Substitutions in a minibinder against a Fluviicola DUF4625 protein

The target was a DUF4625 domain-containing protein from Fluviicola.

Target sequence: MNKMVRKIGFMSVIAVLLVMGSCKKKDPSILKVFVRSANNELVNNAKVILIADVDSEPATPAYVDTVQSNSSGFATFDMQEFFDLLGKKETTGYFDVLVKKDTSEGSGYIRCRAHITNVITINLN

Starting minibinder sequence: MKKLYAFLADLKTRKFVGVTDLTGFTKADFWKIIDSLPDDVVLINASEKDAKEMAKKISGYKFELDENGRVTGIKEIKQ

Modelled complex:
Amino acid sequence: MNKMVRKIGFMSVIAVLLVMGSCKKKDPSILKVFVRSANNELVNNAKVILIADVDSEPATPAYVDTVQSNSSGFATFDMQEFFDLLGKKETTGYFDVLVKKDTSEGSGYIRCRAHITNVITINLN
Amino acid sequence: MKKLYAFLADLKTRKFVGVTDLTGFTKADFWKIIDSLPDDVVLINASEKDAKEMAKKISGYKFELDENGRVTGIKEIKQ
């Protein structure tokens, strides 16, 4: 055992490095939506609606989700469910982002990529 | 043609209160839906399988459209 461990020590270091490289977990797929008022103040408890642009190029599979903004003025979407729909070949989706708080509204458009934190700021009118 | 189903989820009670078919809705149609829903009710993605199962077990909601394709109301889906 000790002789075998020593002989494969260099190979085990290389194998561990290769395994560590191949075992690197992909970063989570996240969309953060910051919500600001017309006075550029943070907005809590805004409804943030994410809607796939099915007419994008390449096309984005149909998808909708809603998250409320928090006390720090942002909403966080876990995009894992969406990217699971895409399969392994595609890593991009295009979305309309609609935001409503009381009578104020705002919207934006974003290209979301898998395995990063995507960020957009929406100002309400 | 890909279908877009959504659950109507009540954030206050944490219960699903319906399911709807949003296939082909424009951004303007989504604004109409958002404005017509109770404040605590939101749209959450639903797979076609889950949407069909929900429709069989509980009453769902279906949006009505007028002749111009505008959303005019919410209607309960009968099983």
């Amino acid at each position: 055992m000790n002789k075998m461990v020593r002989k494969i020590g260099f190979m085990s270091v290389i194998a561990v490095l290769l395994v560590m490289g191949s075992c690197k977990k992909k970063d989570p797929s996240i969309l953060k939506v910051f919500v600001r008022s017309a006075n550029n103040e943070l907005v809590n408890n805004a409804k943030v609606i994410l809607i796939a642009d099915v007419d994008s190029e390449p096309a984005t599979p149909a998808y909708v989700d809603t998250v409320q903004s928090n006390s720090s003025g942002f909403a966080t979407f876990d995009m894992q469910e969406f990217f699971d729909l895409l399969g392994k070949k595609e890593t991009t989706g295009y979305f309309d982002v609609l935001v409503k708080k009381d009578t104020s509204e705002g919207s934006g458009y974003i290209r979301c990529r898998a395995h990063i934190t995507n960020v957009i700021t929406i100002n309400l009118n | 043609m890909k279908k877009l189903y959504a659950f109507l989820a009540d954030l206050k009670t944490r219960k699903f209160v319906g399911v709807t078919d949003l296939t082909g809705f424009t951004k303007a149609d989504f604004w109409k839906i958002i404005d017509s829903l109770p404040d605590d009710v939101v749209l959450i993605n639903a797979s076609e399988k889950d949407a069909k199962e929900m429709a069989k077990k509980i009453s769902g909601y279906k949006f009505e459209l007028d002749e111009n394709g505008r959303v005019t109301g919410i209607k309960e889906i009968k099983q």

Nothing here was measured; every structure and outcome is a prediction.

The first design carried K3M/L43Y. In the starting binder, loop residue Lys3 only grazed target Ala62, while strand residue Leu43 lay against target Val64 and shared backbone hydrogen bonds with target Thr66. In silico, affinity declined sharply relative to the starting design, which remained the running best. No reliable bound arrangement emerged. A polar hydroxyl may have been unwelcome beside Val64, but either substitution could have been responsible.

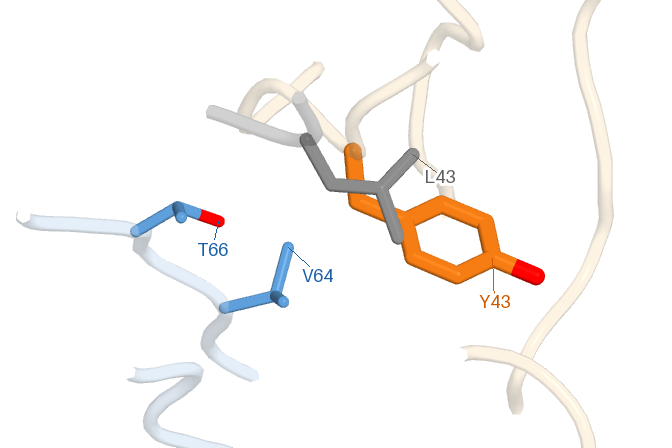
L43Y laid onto the earlier pose, with the old side chain gray, the new one orange, and target Val64 and Thr66 blue. Throughout, dashed lines are the polar contacts of just the one model drawn; the text follows the consensus of the predictions, so the two can differ.

F30L/L43R changed the same strand position along with the binder's Phe30, a first-helix residue resting on target Ile51. Against the running best, the pair was predicted to make a far poorer binder. The complex could not be modelled with confidence. Shrinking one hydrophobic side chain and putting a charge in place of another plausibly weakened the nonpolar packing.

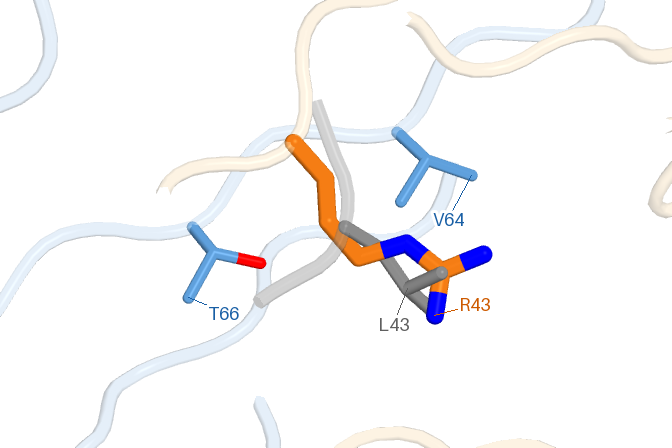
L43R with target Val64 and Thr66.

K27W/N45F replaced the binder's helical Lys27, which touched target Leu98 and hydrogen-bonded to Ser107, and its strand residue Asn45, which touched target Tyr63 and paired backbones with Val64. According to the model, the substitutions likely diminished binding greatly. The variant had no dependable placement, so neither new aromatic ring could be singled out.

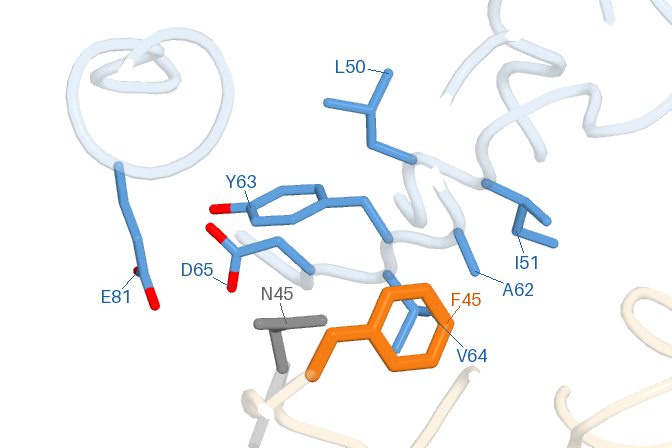
N45F laid onto the earlier pose, among target residues including Tyr63, Val64 and Glu81.

D39Y altered a binder loop where Asp39 made a backbone hydrogen bond to target Lys47. Computed affinity fell far below that of the running best, and no convincing complex formed. Aspartate may have supported the loop's shape or complemented the lysine's positive charge.

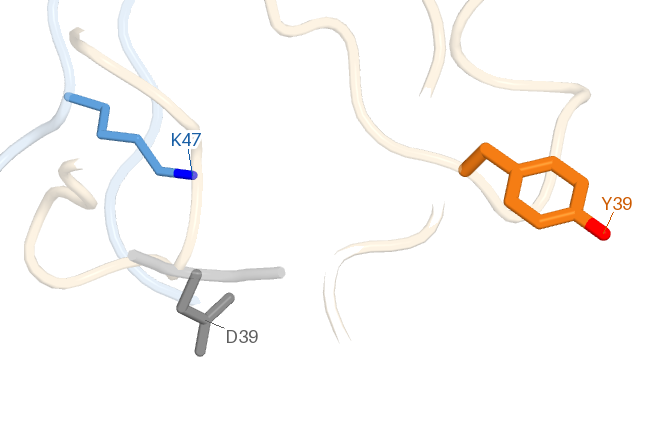
D39Y laid onto the earlier pose, with target Lys47.

N45V changed only the binder's Asn45, the neighbor of target Tyr63 and Val64. The prediction was for a much weaker binder than the running best. Its position on the target was uncertain. Because valine generally suits strands, the loss suggested that asparagine's polar side chain contributed something beyond backbone pairing.

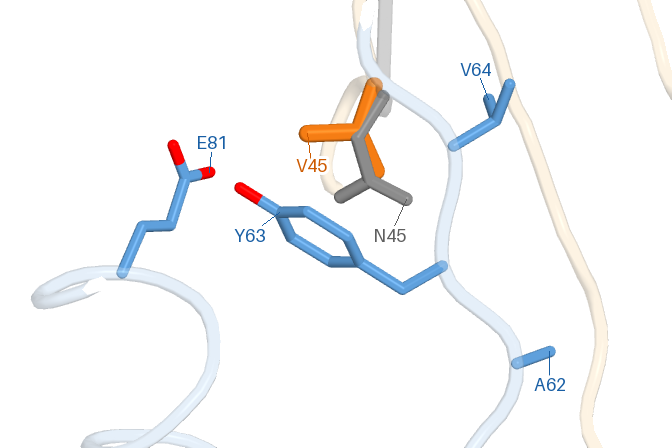
N45V with target Ala62, Tyr63, Val64 and Glu81.

G73A added a methyl group in the binder's fifth strand, where Gly73 had no persistent target contact. The model indicated that this likely enhanced binding greatly, and the design became the running best. Ala73 made no lasting contact either, but the binder shifted. Its Leu11 moved from target Gln68 to Lys47, its Lys27 left target Leu98 for a salt bridge with Asp53, and its Trp31 lost contact with target Glu105. Alanine is less flexible than glycine and may have steadied the fold.

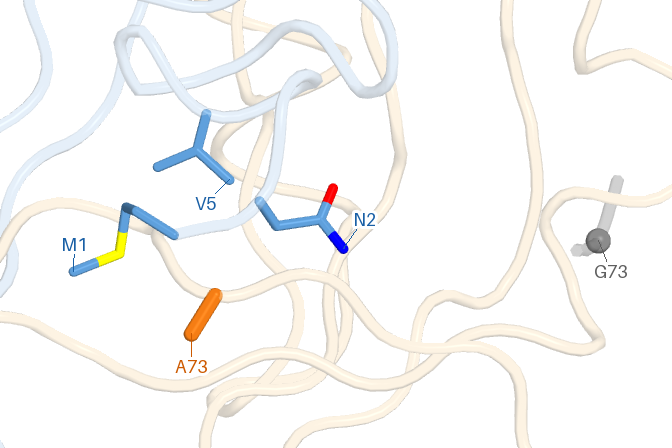
G73A, with the old binder laid onto the new pose, near target Met1, Asn2 and Val5.

With Ala73 carried forward, L43D/I74Q changed the binder's Leu43, still against target Val64 and Thr66, and Ile74, which had no regular target partner. In silico, affinity dropped steeply from the running best. No trustworthy pose was found. A carboxylate beside hydrophobic Val64 was probably costly, although I74Q may have contributed.

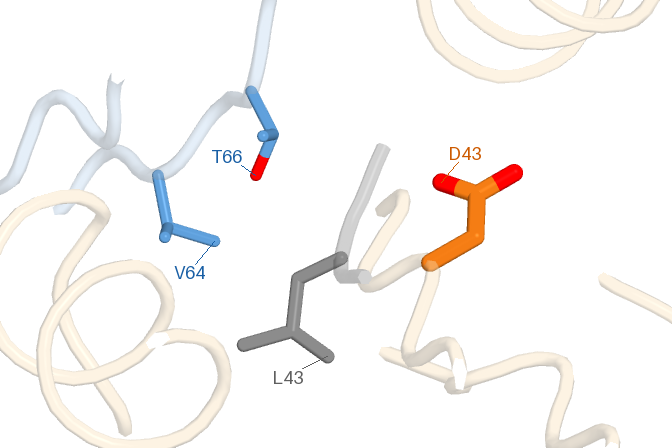
L43D laid onto the earlier pose, with target Val64 and Thr66.

K75I replaced Lys75, another fifth-strand binder residue without a stable target contact. It was predicted to leave the binder far weaker than the running best. Ile75 found no partner, and the pose moved: binder Lys27 lost its salt bridge to target Asp53, while binder Asp35 approached the similarly charged target Glu105. These electrostatic changes may have hurt, though their link to position 75 was unclear.

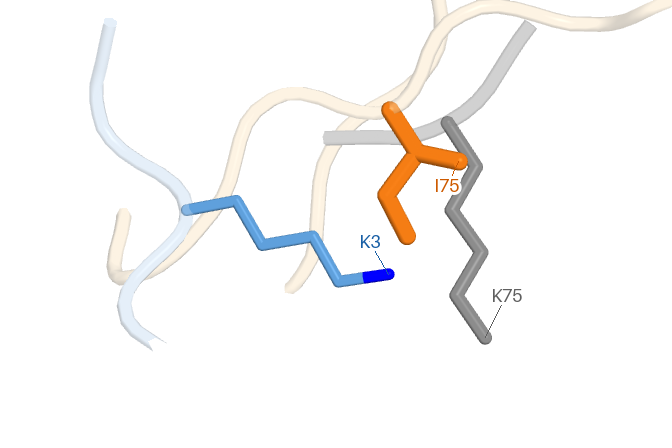
K75I, with the old binder laid onto the new pose, near target Lys3.

L22A/D39P altered two binder loop residues: Leu22, which brushed target Val64, and Asp39, with its backbone bond to target Lys47. By the model's account, binding likely suffered a large loss. Pro39 kept that bond, but Ala22 lost touch with the target, and the binder shifted away from its salt bridge with target Asp53. As with D39Y, losing the aspartate side chain may have mattered, but so might trimming Leu22.

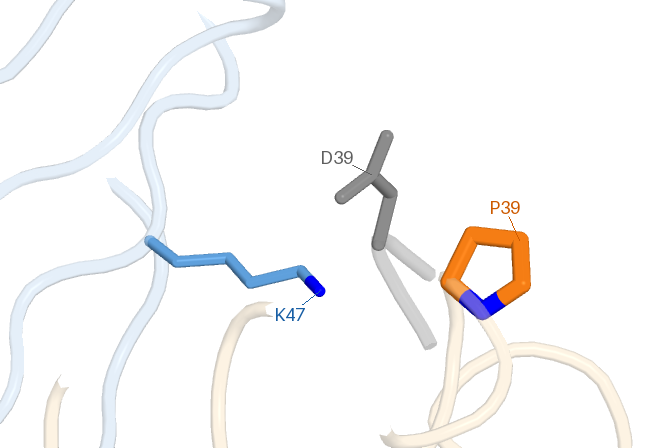
D39P with target Lys47.

I33L exchanged isomers in the binder's first helix, where Ile33 did not consistently touch the target. Computed affinity was on par with the running best, and the substitution was not kept. Leu33 also stayed out of the interface, so similar hydrophobic side chains seemed interchangeable there.

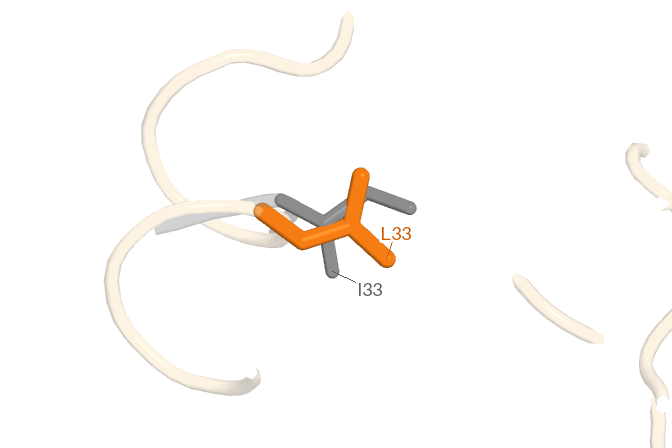
I33L, with no target residue near enough to draw.

L4M/L43F changed the binder's loop residue Leu4, which lay against target Ala62, Tyr63 and Val64, and Leu43, beside target Val64 and Thr66. The pair was predicted to give a better binder and joined G73A in the running best. Binder Met4 touched target Ile51 and Ala62, while Phe43 preserved the packing and backbone bonds of leucine. In the shifted pose, binder Lys2 reached target Val54, Leu11 returned to target Gln68, and Lys27 traded target Asp53 for Ser107. Position 43 evidently had room for a nonpolar ring in this background, though neither substitution could be credited alone.

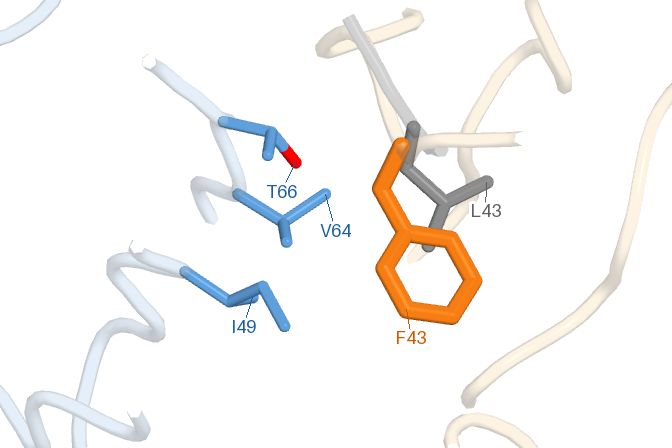
L43F with target Ile49, Val64 and Thr66.

V42E put an acid in place of the binder's strand residue Val42, which sat against target Lys47 and Thr66. The model suggested that this likely reduced binding severely. Glu42 kept the Thr66 contact but lost Lys47 despite their opposite charges, and a new salt bridge from binder Lys27 to target Asp96 did not compensate. Valine probably served by favoring the strand and packing against the lysine's hydrocarbon stem.

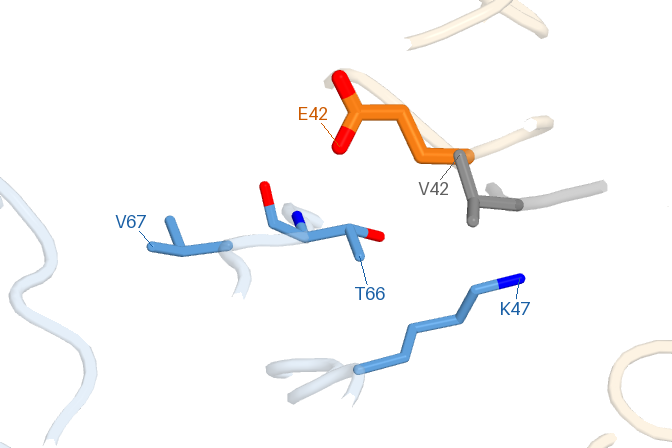
V42E with target Lys47, Thr66 and Val67.

M54L changed Met54 in the binder's second helix, which had no sustained target contact in the running best. In silico, affinity declined. Leu54 made no such contact either, and binder Lys2 slipped off target Val54. Branched leucine may have altered the binder's internal packing, but the contacts gave no direct explanation.

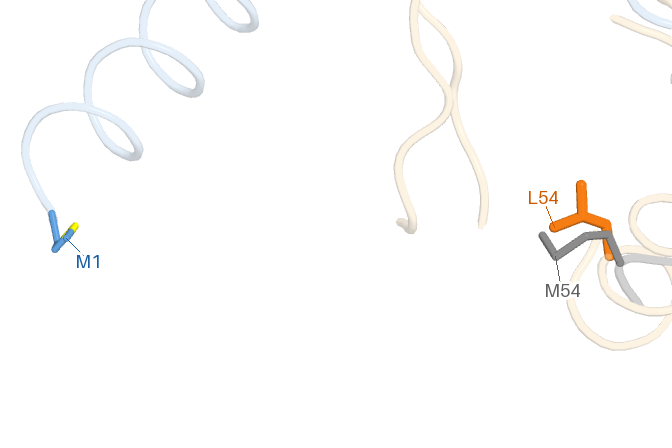
M54L with target Met1.

R70Q replaced the binder's loop residue Arg70, which only skimmed target Asp78. It was predicted to make a stronger binder than the running best and was carried forward. Gln70 hydrogen-bonded to target Asp65 and the backbone of Asp78, and nestled against Val67, Phe77 and Asp78. Binder Met4 gained target Ala52 and binder Asn68 gained target Thr76, although hydrogen bonds to target Lys47 and Glu81 were lost. The shorter, neutral amide apparently fitted where arginine did not, despite the nearby acids.

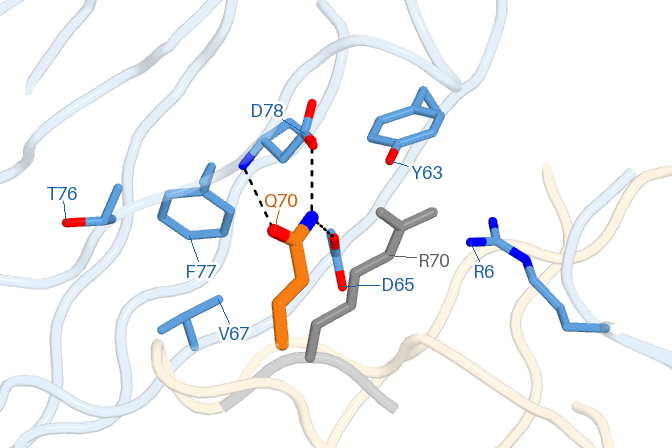
R70Q among target residues including Asp65, Val67, Phe77 and Asp78.

Y61F removed the hydroxyl from Tyr61, a residue in the binder's fourth strand with no firm target contact. According to the model, it likely had no effect on binding, so the running best kept tyrosine. Phe61 likewise lacked a partner, suggesting that the hydroxyl mattered little.

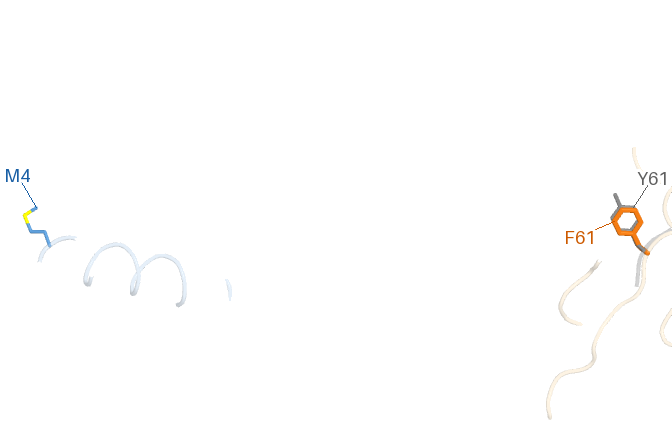
Y61F with target Met4.

Q70M replaced the binder's Gln70, which hydrogen-bonded to target Asp65 and Asp78 and touched Val67 and Phe77. Computed affinity declined relative to the running best. Met70 retained the packing and added target Arg6, but lost the hydrogen bonds. Elsewhere, binder Asn45 regained its bond to target Glu81, and binder Met4 lost target Ala52. Filling this site seemed less useful than also satisfying its polar groups.

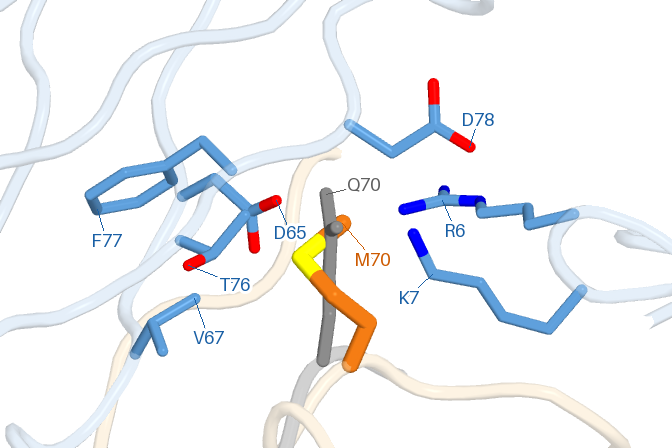
Q70M among target residues including Arg6, Asp65, Val67, Phe77 and Asp78.

The best design overall was L4M/L43F/R70Q/G73A. It had a confidently modelled interface and was predicted to bind far better than the start.

Its sequence: MKKMYAFLADLKTRKFVGVTDLTGFTKADFWKIIDSLPDDVVFINASEKDAKEMAKKISGYKFELDENGQVTAIKEIKQ

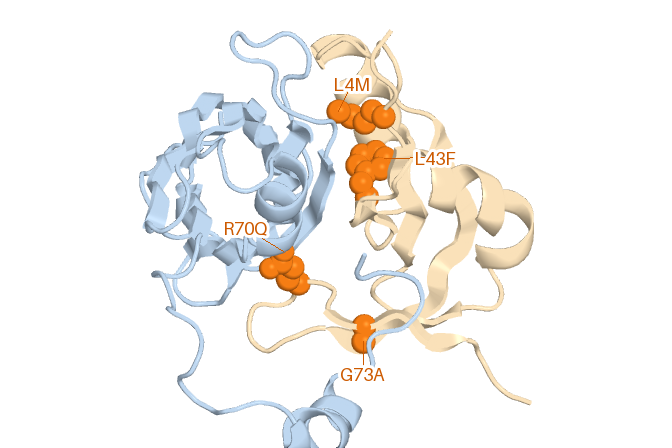
The final complex, with the target pale blue, the binder pale orange, and side chains that differ from the start as orange spheres.

The predictions favored a binder whose strand paired with target Val64 and Thr66, carrying valine at position 42, a nonpolar leucine or phenylalanine at 43, and asparagine at 45. In the best model, binder Phe30, Trp31 and Ile34 covered the hydrophobic target residues Ile49, Ile51 and Leu98, while binder Lys27 and Asp35 made polar contacts with target Ser107 and Lys100, respectively. Binder Met4, tested only alongside Phe43, added nonpolar packing around target Ile51 and Ala62. The predictions also preferred a hydrogen-bonding glutamine at binder position 70 and alanine over glycine at 73.

They disfavored an acid at binder position 42, the tested replacements of Asp39 and Asn45, and designs with a charged or hydroxyl-bearing residue at 43, though those always carried a second substitution. Positions without direct contacts also called for care: conservative changes at 33 and 61 were neutral, but replacing Met54 or Lys75 lowered predicted affinity.